Interviewer: The target is a DcrB-related protein from Pasteurellaceae: MYLFNEGRLNIDTEQWQDKSIMLLANESGQSISISRDFIPWGMTFTEFAEREIASIGKQLTGYQELSRENLNVSNLECVLTEFKWRSPKAGIHQMTLLINYPSIVLMLTATCEGEMTEGQKSHLLAILTSFQTN

The starting minibinder is: PTEEERERRKRIVLEIINRLIREFLAVKSGGGTLAFVLFLPVVIGKYYLDPNVTDEQIEGLKKQAEEFIKKMKEFAKELEEKAKKQ

Designer: All structures and binding effects here are computed predictions, and none of these binders has been made or tested.

Interviewer: Binder Ala35 rests against target Ile56 and Gln59. What does A35Y do?

Designer: It brings a large predicted loss, with no reliable placement of the binder. There is probably too little room for a ring against that target helix.

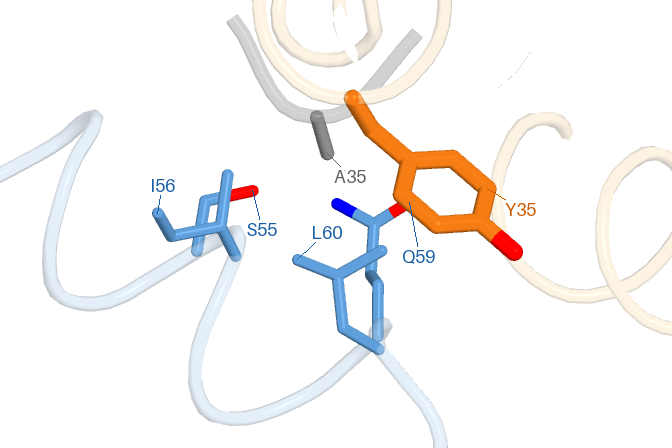
A35Y near target Ile56 and Gln59, with the old side chain gray, the new one orange and target residues blue. The close-ups each come from a single predicted structure, whose polar contacts are dashed; the text counts only contacts that most of the models share.

Interviewer: What about L34E, A35G, M72F and F75Y together? Binder Leu34 touches target Glu52, Ile56, Leu98 and Met107, Met72 grazes Gln59, and Phe75 meets Ser55 and Lys58.

Designer: The variant is predicted to bind worse. Tyr75 hydrogen-bonds to target Arg51 and Glu52, but Gly35 hardly reaches the target, and Glu34 lies near its acidic Asp37 and Glu52. Repulsion and lost packing may contribute, though no replacement is isolated.

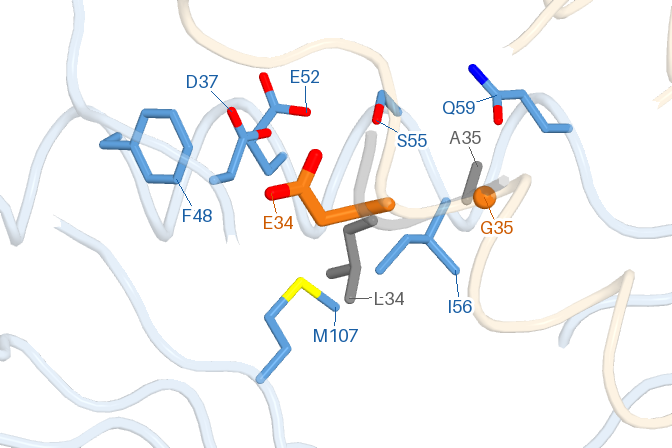
L34E and A35G with target Asp37, Glu52, Ile56 and Gln59.

Interviewer: Binder Pro41 only brushes target Ile21, Leu23 and Ser33. How does P41T fare?

Designer: It is expected to enhance affinity, and becomes the working design. Thr41 settles against target Leu23. That closer fit may help, as may removing a proline from the binder's second helix.

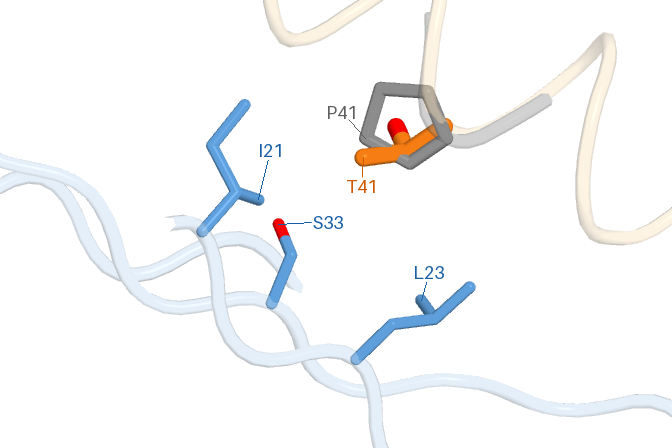
P41T with target Ile21, Leu23 and Ser33.

Interviewer: Binder Leu38 contacts target Ile56, Leu60, Phe83 and Thr109. What happens with L38T?

Designer: Predicted affinity is about the same, so leucine stays. Thr38 keeps only target Phe83, while binder Ala35 gains target Ser55. Filling this mostly hydrophobic pocket seems optional.

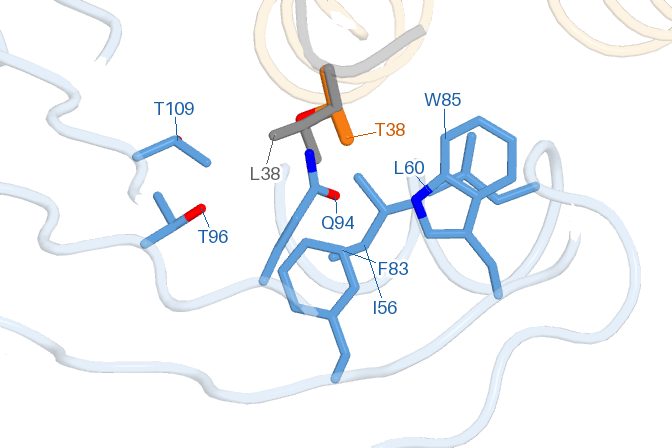
L38T with target Ile56, Leu60, Phe83 and Thr109.

Interviewer: And L38F, in the same pocket?

Designer: That variant is predicted to bind far worse. Phe38 adds target Gln94 and Thr96 to leucine's contacts, but binder Ala35 loses target Ile56, and Phe75 loses Arg51 and Lys58. The rigid ring may wedge the surfaces apart.

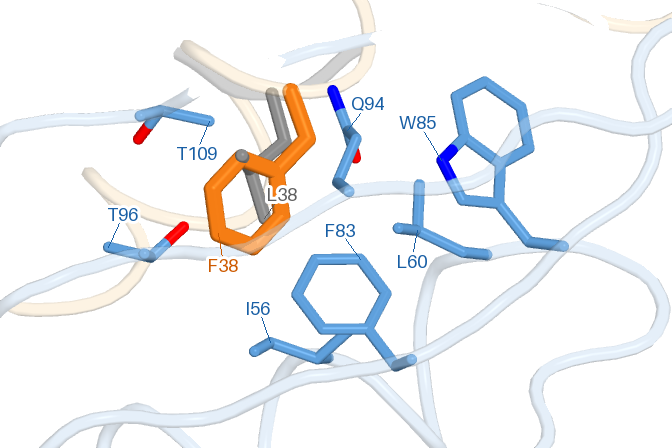
L38F with target Phe83, Gln94 and Thr96.

Interviewer: Take V37Q, F39L, G60F and M72L. Binder Val37 touches target Ile21 and Ser35, and Phe39 touches Leu60 and Trp85. Binder Gly60 and Met72 just skim target Pro88 and Gln59, respectively.

Designer: The set is expected to reduce affinity sharply, and the complex is too uncertain to interpret. Altering two hydrophobic contacts could be responsible, but so could the added bulk at binder position 60.

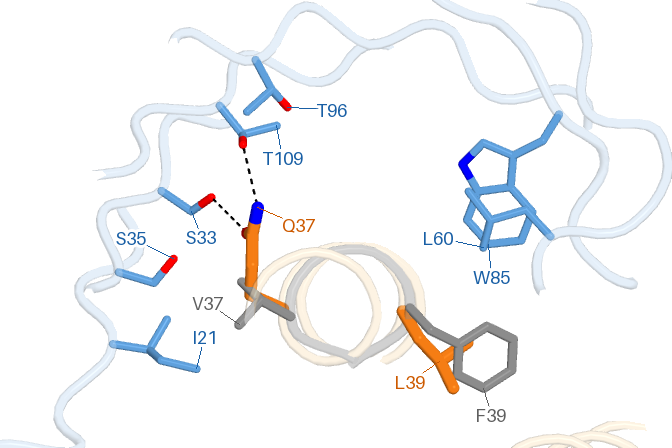
V37Q and F39L with target Ile21, Ser35, Leu60 and Trp85.

Interviewer: What if V37R alone replaces that valine beside target Ile21 and Ser35?

Designer: The result is a predicted loss. Arg37 keeps both contacts, reaches target Met107, and hydrogen-bonds to Ser35 and the Arg36 backbone. Those bonds may not repay the cost of pulling a charge out of water.

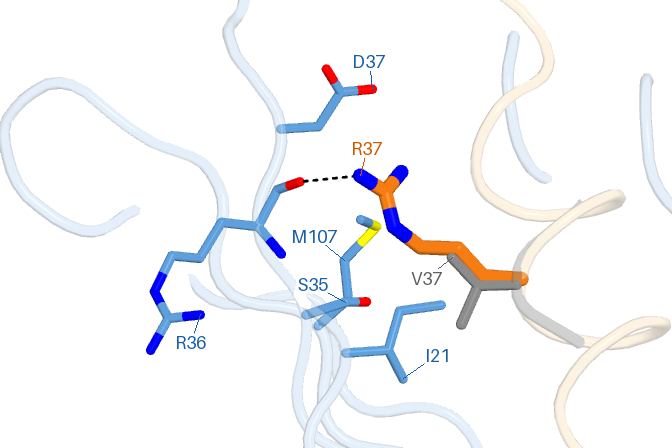
V37R with target Ile21, Ser35, Arg36 and Met107.

Interviewer: How does L38M do where leucine meets target Ile56, Leu60, Phe83 and Thr109?

Designer: Expected affinity hardly moves, and the working design stands. Met38 touches target Phe83, Gln94 and Thr109. Its flexibility probably lets it fit where a ring struggles.

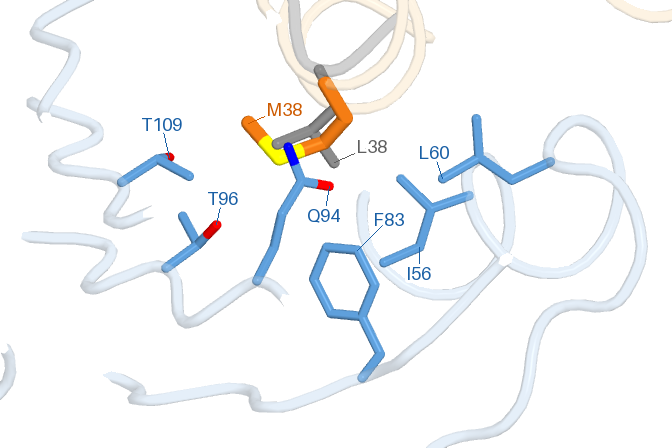
L38M with target Phe83, Gln94 and Thr109.

Interviewer: Binder Glu78 forms a salt bridge with target Lys58. What follows from E78S?

Designer: No clear change is predicted, so it is not carried forward. Ser78 has no lasting target contact, which suggests the bridge adds little, perhaps because water competes for both charges.

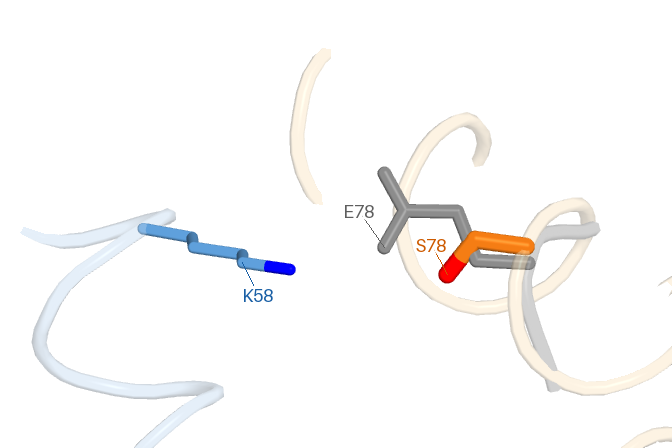
E78S with target Lys58.

Interviewer: Binder Ile44 leans on target Leu23. What about I44R?

Designer: Predicted binding stays level, and isoleucine remains. Arg44 still touches target Leu23 and hydrogen-bonds to the Ile21 backbone. Its long carbon chain may stand in for isoleucine.

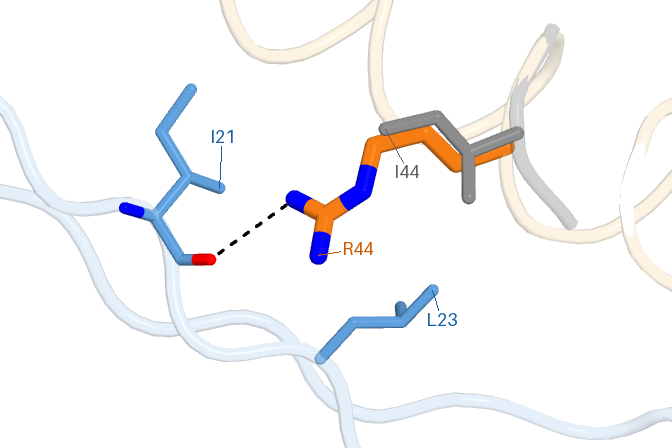
I44R with target Ile21 and Leu23.

Interviewer: And L38I, for the leucine in the target's Phe83 pocket?

Designer: The prediction is essentially unchanged, so the working design is too. Ile38 contacts target Leu60, Phe83 and Trp85. The pocket appears to accept several nonaromatic shapes.

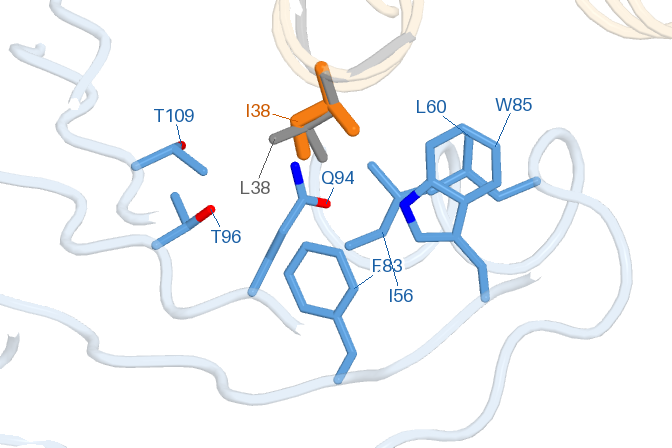
L38I with target Leu60, Phe83 and Trp85.

Interviewer: Consider F39D, Y47W, L61G and E78Y. Binder Phe39 lies against target Leu60 and Trp85, Tyr47 touches Lys89 and hydrogen-bonds to its backbone, Leu61 grazes Pro88, and Glu78 pairs with Lys58.

Designer: A large loss is predicted, with no dependable bound arrangement. Aspartate would suit a hydrophobic patch poorly, and glycine could weaken the binder's third helix, but their effects cannot be separated from the others.

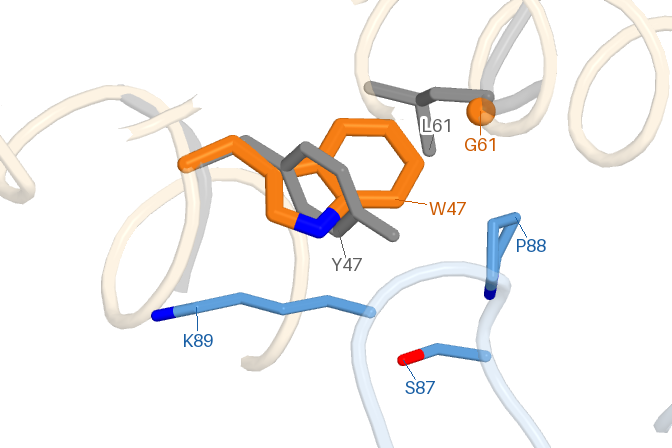
Y47W and L61G with target Ser87, Pro88 and Lys89.

Interviewer: What about A35L, F39Y, D50Q and L79I? Binder Ala35 meets target Ile56 and Gln59, Phe39 meets Leu60 and Trp85, Asp50 forms a salt bridge with Lys89, and Leu79 touches Arg51.

Designer: Together they are expected to reduce affinity greatly. Leu35 loses target Ile56, Tyr39 loses Leu60, and Gln50 gives up the bridge. Binder Thr33 and Leu34 also lose their backbone hydrogen bonds to target Glu52. Crowding at position 35 would fit the A35Y result, but is only one candidate.

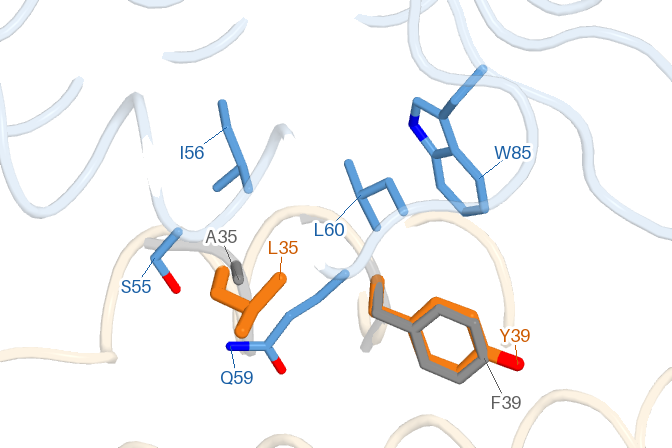
A35L and F39Y with target Ile56, Gln59, Leu60 and Trp85.

Interviewer: Binder Leu34 now touches target Glu52, Ile56, Thr96 and Met107, with a backbone hydrogen bond to Glu52. How does L34K fare?

Designer: It is predicted to bind much worse. Lys34 forms a salt bridge with target Asp37, but lies among Phe48, Ile56, Leu98 and Met107, and loses the backbone bond. Burying a charge there is probably costly, which would also fit the Glu34 variant.

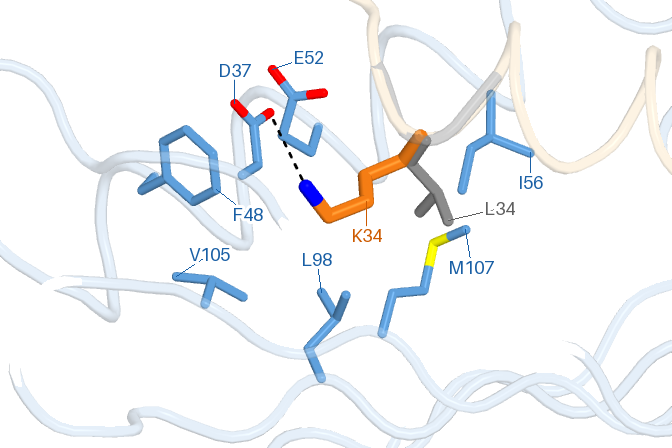
L34K with target Asp37, Phe48, Ile56, Leu98 and Met107.

Interviewer: Binder Tyr47 touches target Lys89 and hydrogen-bonds to its backbone. What does Y47F do?

Designer: It gives a predicted gain and joins the working design. The hydrogen bond goes, and Phe47 lies along target Ser87, Pro88 and Lys89. Without the hydroxyl, the ring may sit more snugly against this loop.

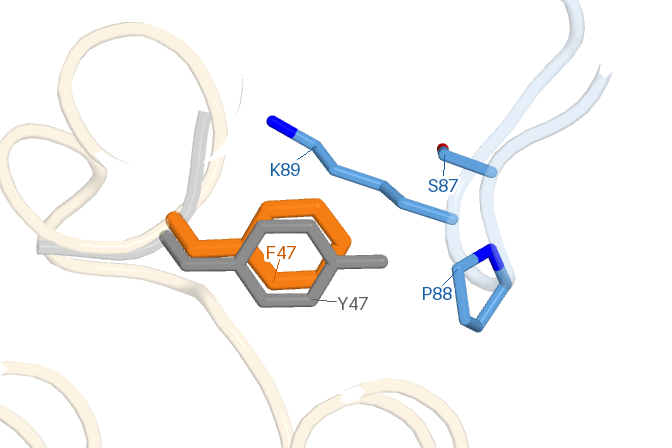
Y47F with target Ser87, Pro88 and Lys89.

Interviewer: Take F24R, L38T, K46I and L79E. Binder Phe24 has no persistent target contact, Leu38 occupies the Phe83 pocket, and Leu79 touches Arg51. Binder Lys46 contacts target Glu113 and hydrogen-bonds to the Gly29 backbone and, through its own backbone, to Lys89.

Designer: The combination is expected to enhance affinity, and all four are kept. Arg24 stays off the interface, Thr38 touches target Phe83, and Glu79 remains against Arg51, where its charge may help. Ile46 loses the bond to target Gly29, keeps the one to Lys89, and rests against Lys89 and Glu113. L38T was neutral alone on an earlier working design, and no single replacement can take the credit.

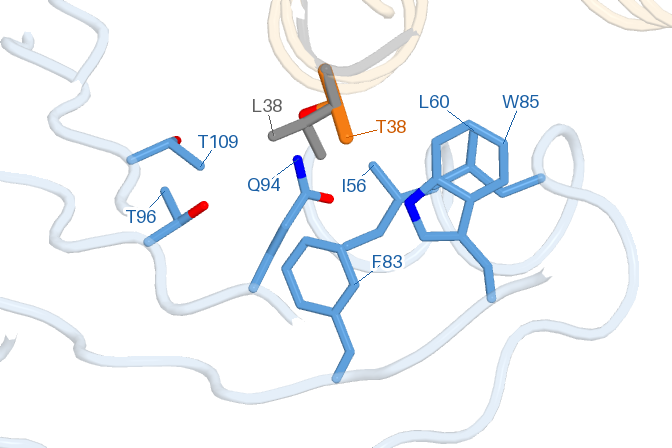
L38T with target Ile56, Leu60, Phe83 and Thr109.

Interviewer: Which design is best overall?

Designer: That one, carrying F24R, L38T, P41T, K46I, Y47F and L79E. It is predicted to bind far better than the start, with a confidently modelled interface.

Its sequence is: PTEEERERRKRIVLEIINRLIRERLAVKSGGGTLAFVTFLTVVIGIFYLDPNVTDEQIEGLKKQAEEFIKKMKEFAKEEEEKAKKQ

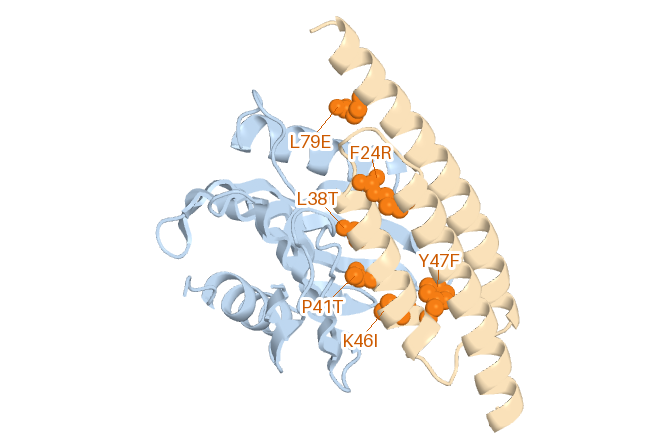
The final complex, with the target pale blue, the binder pale orange and side chains that differ from the start as orange spheres.

Interviewer: What does this target want from a binder?

Designer: The predictions favor a closely fitting, largely uncharged second helix. On the binder, that means hydrophobic Leu34 against target Ile56 and Met107, small Ala35 against the target helix, and compact Val37 by Ile21. Position 38 accepts threonine, leucine, isoleucine or methionine. Threonine is preferred to proline at 41, near target Leu23, and phenylalanine to tyrosine at 47, along the Lys89 loop.

The best design also retains backbone hydrogen bonds to target Glu52 and Lys89, and binder Phe39 against target Leu60 and Trp85, although Phe39 is never varied alone. Binder positions 44 and 78 appear tolerant.

The predictions argue against aromatic bulk at binder positions 35 and 38, and against charge at 34 and 37, even when it brings a new salt bridge or hydrogen bond.